The site on this DUF4269 domain-containing protein, from a Bacteroidota bacterium, poses a mixed chemical problem. A helix lies beside a stretch of strand, placing hydrophobic side chains among charged ones and exposed backbone groups. A binder, here a nanobody (VHH), has to cover the greasy parts without leaving the polar parts short of partners. Every structure and outcome below is a computed prediction, and none has been tested at the bench.

Target sequence: MKQWRDLSYLPEGDEKQRDVYAAIQDSMLLKLLAAFDPILVGTYPIGIYLEESDIDIICQFFRIDHYGSVVLNSFSHLPDFEIKTKMIRGVESMIARFRFDGFKFEIFGQHTAVEEQYAYRHMVIEDMILSGRGEGFRKEVLILKEKGLSTEEAFALLLGIDGDPYENLLKFGT

Starting nanobody: DVQLQASGGGSVQAGGSLRLSCVASQNLSDDTEMGWYRQVPGSQRERVALIFRSLTAYAGSVEGRFTISRDNAKNSIYLQMNNLKPEDSAVYYCRAVSQREYWGQGTQVTVSS

Folding the sequences together gives this model.
Amino acid sequence: MKQWRDLSYLPEGDEKQRDVYAAIQDSMLLKLLAAFDPILVGTYPIGIYLEESDIDIICQFFRIDHYGSVVLNSFSHLPDFEIKTKMIRGVESMIARFRFDGFKFEIFGQHTAVEEQYAYRHMVIEDMILSGRGEGFRKEVLILKEKGLSTEEAFALLLGIDGDPYENLLKFGT
Amino acid sequence: DVQLQASGGGSVQAGGSLRLSCVASQNLSDDTEMGWYRQVPGSQRERVALIFRSLTAYAGSVEGRFTISRDNAKNSIYLQMNNLKPEDSAVYYCRAVSQREYWGQGTQVTVSS
């Protein structure tokens, strides 16, 4: 199993992945959010990003106000900073966004352990599929995403998965 | 759309106090981020204070001197500015973030030595 918390794969990747690594390091994000088990997820780790793709970080909190205080103190000075709470599939979630080093960051927190959050689980299964299907499949995913499909929608279409991609992709191969 | 009306600016001597008010045209929940920004001619707007739920954040240059507060019953936020310094002189703007970002028209604060 890959260790996704170890970001050393990014400096070994393409130019965009190296830039993502530098932006995360320069922001001090992993150090500032260390108490909340921060992990980079989404499309940069698995190489299916678009030019405008966000840097997505997920976190676990136990006390939402404490977590929010740390997020505000750490990032609220940055350009385009926004923060909100939202119920997502029955789970109270705190979402912060800002710009740094030419990237849009999204910091997503829930009381759910990070390895149980949808974003982590999607990334893991998507990486497994990409590794098993090869470069041709990766290109097809990117073509569909350029046409406006979400990542999970693109995978579901190519794999013939019916229903809600968000839920049903997690069941692939079971 | 949300309309924001900022008021309460004016001229004071260094060491003085002012209280800014910002009234929203519609009810805003605690989940709406609101805040105060300021701008000096030729510079970018900078965040002075924000309030979100029970949480507040301040620029380092104003911490301990300024206090942001919210009154949801009046659809308002306030900025109590104490121990004002000449470098606090600026146009102050209120901001709300809901479905999108909304800005009020500014109110001038001038602090003389």

Numbering is sequential along each chain and follows no antibody scheme. Each mutant is built on and compared with the reference, meaning the best design so far, which at first is the starting nanobody.

## Mutant 1: V97→L

The predicted effect of V97→L, in CDR3, is negative, and the swap is dropped. Valine rests against the target's E82. Leucine is longer and branches farther out, so it may fit less neatly, but the mutant has no reliable placement on the target to confirm this.

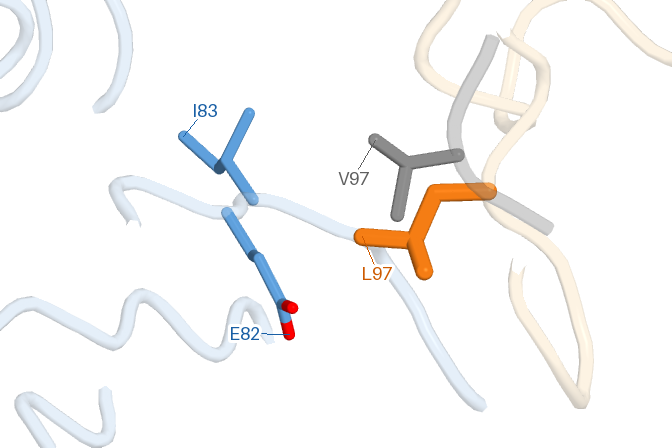
V97→L beside target E82 and I83, with the old side chain gray, the new one orange and the target's residues blue. Here and below, any dashes link polar atoms that lie close in one sampled model; the text goes by what most predictions agree on, which may be fewer bonds.

## Mutant 2: L55→F

L55→F, in CDR2, has a strongly negative predicted effect. Leucine lies on the target's helix at G68, S69 and L72, where the glycine leaves room for a close approach. The mutant's position is uncertain; a rigid aromatic ring is probably too bulky for this spot.

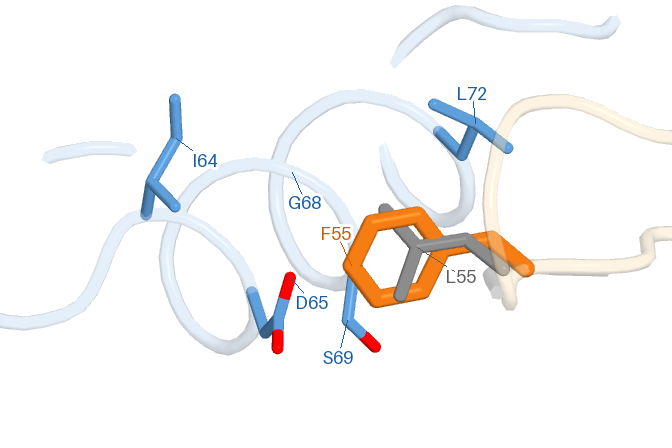
L55→F with target I64, D65, G68, S69 and L72.

## Mutant 3: L55→V

For L55→V, the predicted effect is also strongly negative. No dependable complex emerges, and valine may be too short to span the target's G68, S69 and L72 as leucine does. With a larger and a smaller hydrophobic residue both losing, shape seems to matter here.

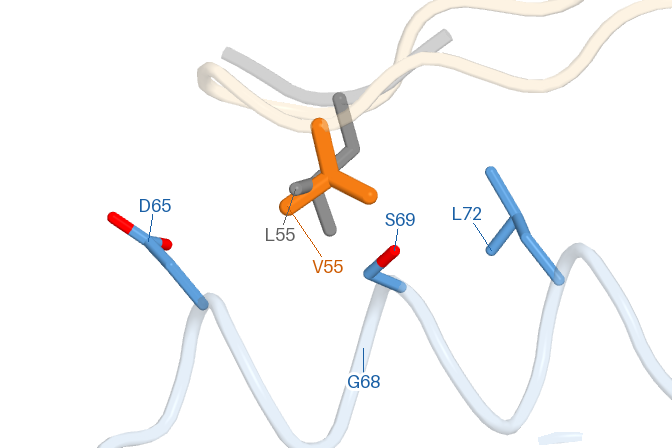
L55→V with target D65, G68, S69 and L72.

## Mutant 4: E33→I + V97→D

Together, E33→I + V97→D have a large negative predicted effect. In the reference, E33 of CDR1 leans on the target's I83 and hydrogen-bonds to its backbone, a bond that an isoleucine side chain cannot make. Aspartate at 97 would bring a negative charge up to the target's acidic E82. Either could explain why the mutant finds no clear seat.

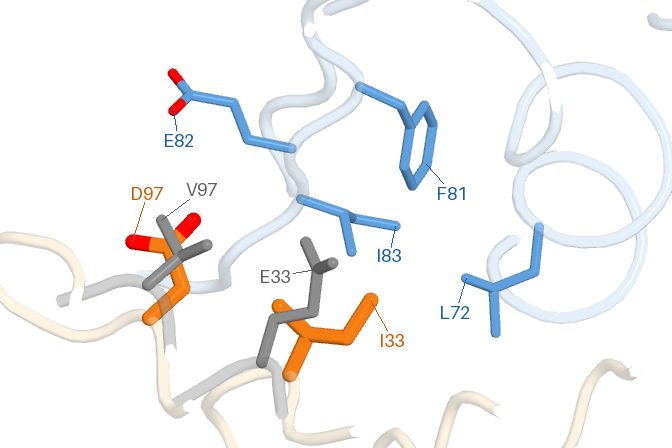
E33→I + V97→D with target L72, F81, E82 and I83.

## Mutant 5: D31→N + F52→R

The predicted effect of D31→N + F52→R is sharply negative. D31 in CDR1 hydrogen-bonds to the target's T85, while F52 in CDR2 covers its strand residues I83, K84 and M94. Arginine would put a charge on that largely nonpolar contact, but the complex is poorly defined, and this pair alone cannot separate the swaps.

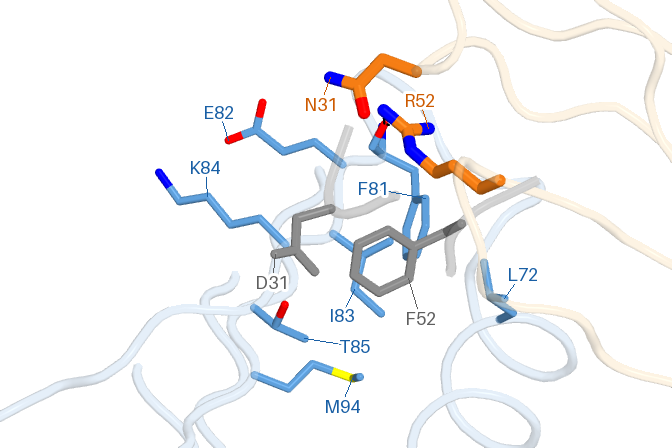
D31→N + F52→R with target residues including I83, K84, T85 and M94.

## Mutant 6: F52→M + R53→Y

F52→M + R53→Y gives a strongly negative predicted effect. R53 in CDR2 forms a salt bridge with the target's E92 and a hydrogen bond with its T85. Tyrosine lacks the charge for that bridge, and methionine trades the ring at 52 for a flexible chain. The new contacts cannot be trusted, and either swap may be responsible.

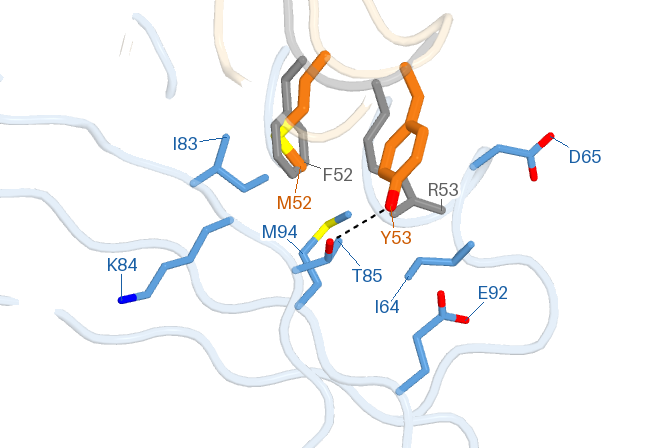
F52→M + R53→Y with target residues including I83, K84, T85, E92 and M94.

## Mutant 7: L50→F

With L50→F, in CDR2, the predicted effect is heavily negative. Leucine nestles against the target's L72 and F81, a hydrophobic patch shared by helix and loop. Phenylalanine is greasy too, so its size or flatness is the likelier reason that no convincing complex forms.

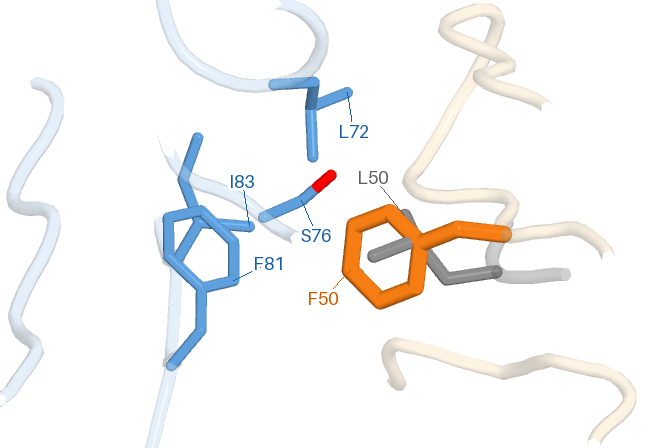
L50→F with target L72, S76, F81 and I83.

## Mutant 8: R53→P

R53→P carries a large negative predicted effect. Proline can replace neither arginine's salt bridge to the target's E92 nor its hydrogen bond to T85, and its ring may also distort CDR2. How the mutant would sit is unclear, so these causes remain inferences.

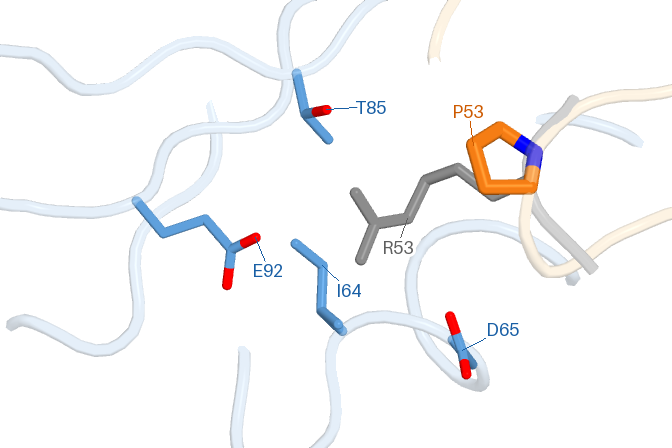
R53→P, with the mutant laid onto the reference's pose, near target I64, D65, T85 and E92.

## Mutant 9: E33→F + A57→M

The predicted effect is strongly negative for E33→F + A57→M. Phenylalanine removes the side-chain hydrogen bond to the target's I83 backbone, and methionine adds bulk in CDR2 where alanine only grazes the target's S76. The mutant has no settled placement. Both mutants lacking E33 lose badly, which hints that it matters, though each carries a second swap.

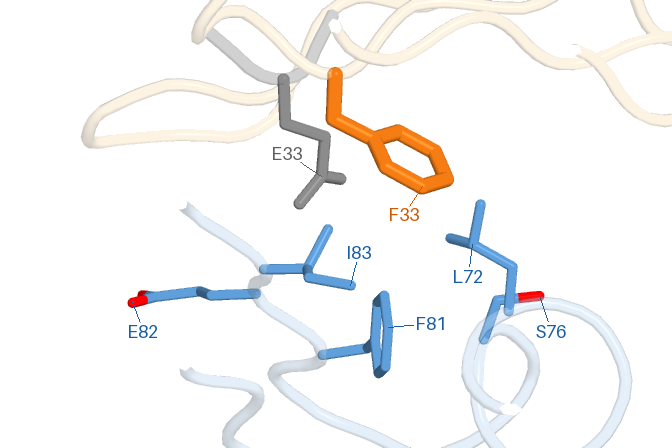
E33→F with target L72, S76, F81, E82 and I83.

## Mutant 10: S54→M + L55→R

S54→M + L55→R, both in CDR2, have a very negative predicted effect. Serine only brushes the target's D65, whereas leucine sits on the helix at G68, S69 and L72. A long, charged arginine plausibly suits that surface poorly, but the complex is uncertain and methionine may contribute.

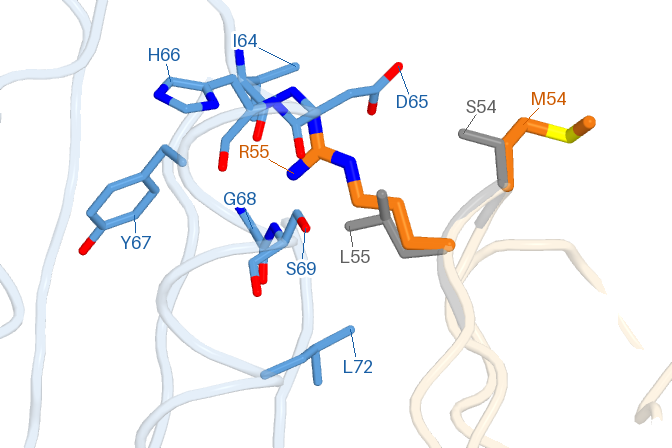
S54→M + L55→R, with the mutant laid onto the reference's pose, along target I64 to S69 and L72.

## Mutant 11: D31→N

On its own, D31→N has a roughly neutral predicted effect, and the starting nanobody remains the reference. Asparagine hydrogen-bonds to the target's T85 as aspartate does, so the charge seems dispensable. This points to F52→R as the likely cause of the loss in mutant 5.

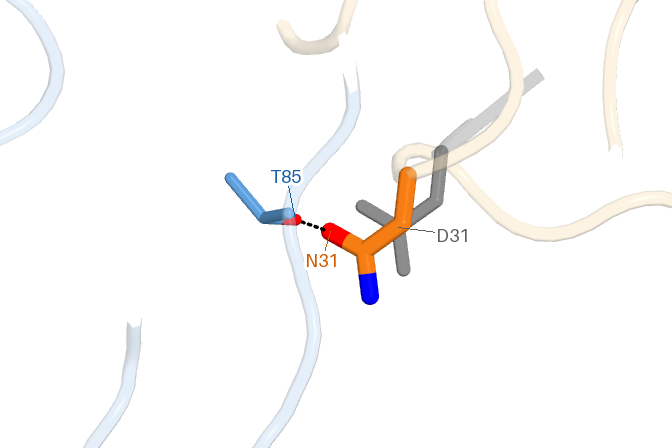
D31→N beside target T85.

## Mutant 12: F52→I

The predicted effect of F52→I is positive, and this mutant becomes the reference. Isoleucine stays against the target's I83 and K84 but no longer reaches M94. Elsewhere, the binder's framework R47 loses its packing and side-chain hydrogen bond with the target's S76, and the binder's R95 loses its bond to the target's F81 backbone. A compact, branched side chain may suit the strand better, but the contacts do not explain the gain.

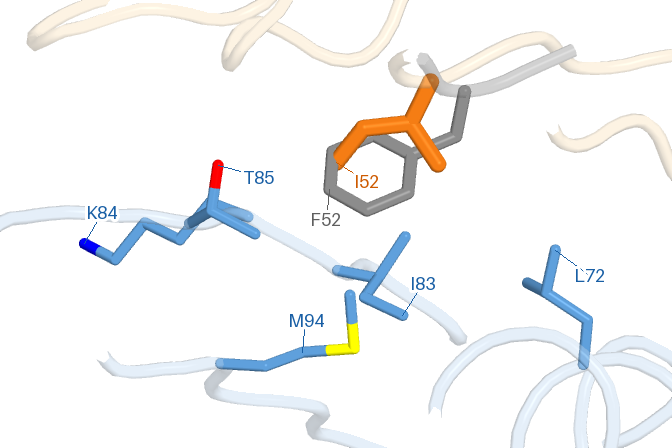
F52→I with target L72, I83, K84, T85 and M94.

## Mutant 13: L50→K + R53→Y

L50→K + R53→Y has a strongly negative predicted effect and is dropped. In the current reference, R53 forms salt bridges with the target's D65 and E92, which tyrosine cannot sustain. Lysine would push a charge onto the target's hydrophobic L72 and F81. Either could account for the lack of a credible complex.

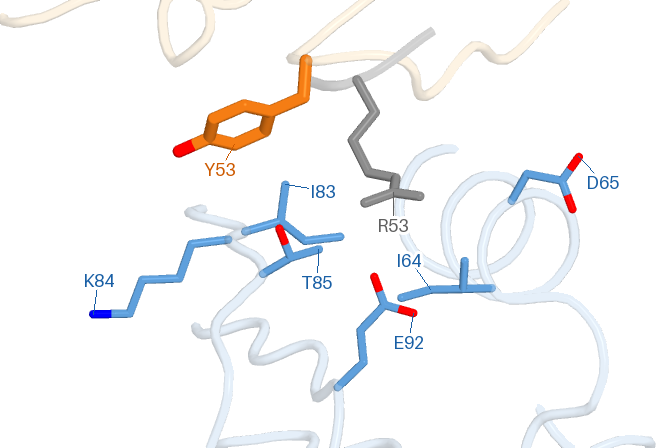
R53→Y with target residues including I64, D65, T85 and E92.

## Mutant 14: T32→I + A57→S

For T32→I + A57→S, the predicted effect is positive, and both swaps join F52→I in the reference. Alanine only skims the target's L72 and S76, while serine adds a hydrogen bond to S76 with little extra bulk. Position 32 in CDR1 makes no lasting target contact before or after. The new bond is the visible explanation, but an indirect contribution from I32 cannot be excluded.

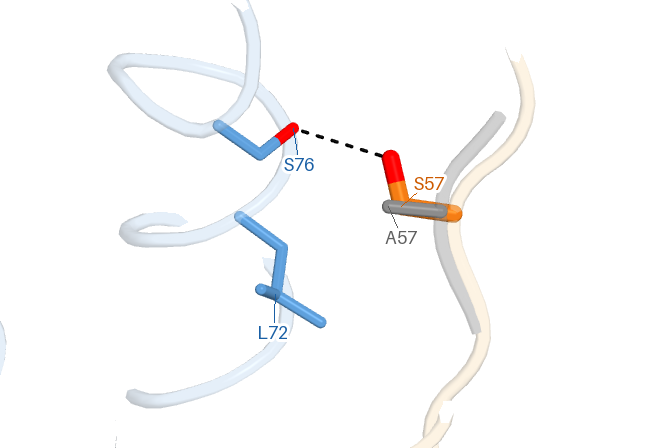
A57→S with target L72 and S76.

## Mutant 15: R95→V

R95→V, in CDR3, brings a large negative predicted effect, so arginine stays. In this reference it forms a salt bridge with the target's E82. Short, uncharged valine holds no steady contact with the target, which suggests that the charge pair is an important anchor.

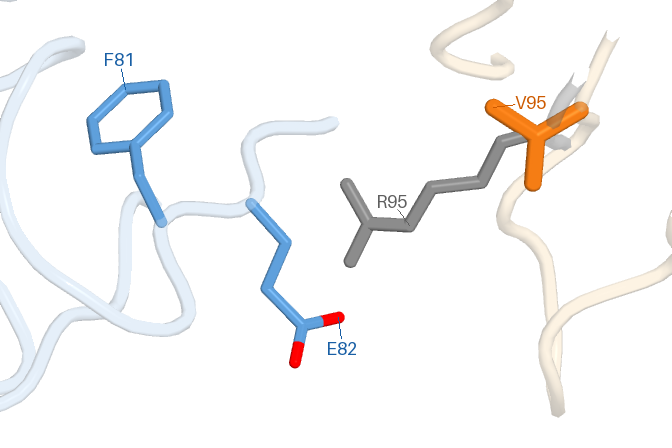
R95→V with target F81 and E82.

## Mutant 16: S98→G + E101→S

The CDR3 pair S98→G + E101→S has a positive predicted effect, and both swaps are kept. E101 holds a negative charge near the target's E82, while serine is neutral and makes only glancing contact, probably relieving repulsion. Position 98 has no consistent target contact in either form, though glycine could let the loop adjust. Neither swap is tested alone.

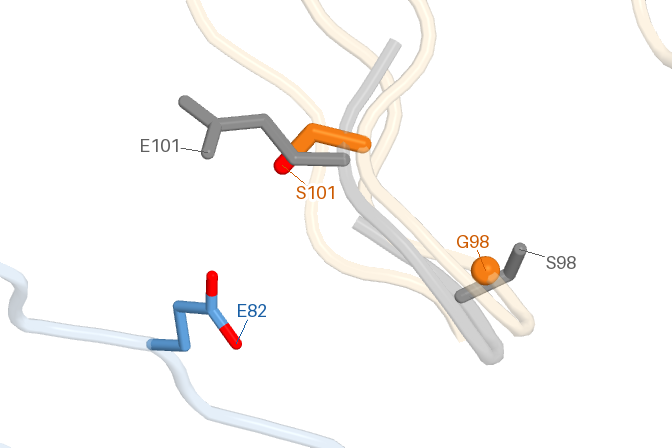
S98→G + E101→S beside target E82.

## The best design

Mutant 16 is the best overall. It carries T32→I + F52→I + A57→S + S98→G + E101→S, and the combined predicted effect relative to the start is strongly positive, with a confidently modelled interface.

Final sequence: DVQLQASGGGSVQAGGSLRLSCVASQNLSDDIEMGWYRQVPGSQRERVALIIRSLTSYAGSVEGRFTISRDNAKNSIYLQMNNLKPEDSAVYYCRAVGQRSYWGQGTQVTVSS

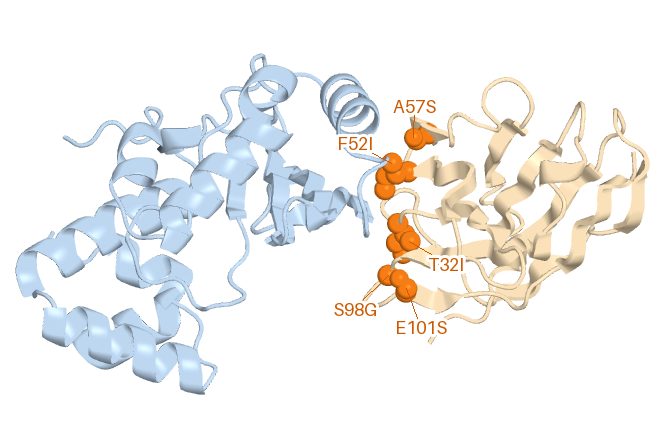
The whole final complex, with the target pale blue, the binder pale orange and the side chains that differ from the start as orange spheres.

## What this target wants

The predictions favor medium-sized aliphatic side chains in CDR2: L50 on the target's L72 and F81, I52 on its I83 and K84, and L55 on its helix from D65 to L72. Phenylalanine does worse at each of these positions, and valine at 55 appears too small.

Around this core, they favor matched charges and hydrogen bonds. The binder's R53 pairs with the target's D65 and E92, and its R95 with the target's E82, against which the binder's V97 also rests. In CDR1, D31 bonds to the target's T85, with asparagine serving about as well, and E33 bonds to the target's I83 backbone. The binder's small, polar S57 and framework R47 engage the target's S76.

The things to avoid are removing the arginine at 53 or 95 and adding bulk at 50, 55 or 97. Less certainly, since the evidence comes from paired swaps, the predictions disfavor positive charge at 50, 52 or 55, a hydrophobic residue at 33, and acidic side chains near the target's E82.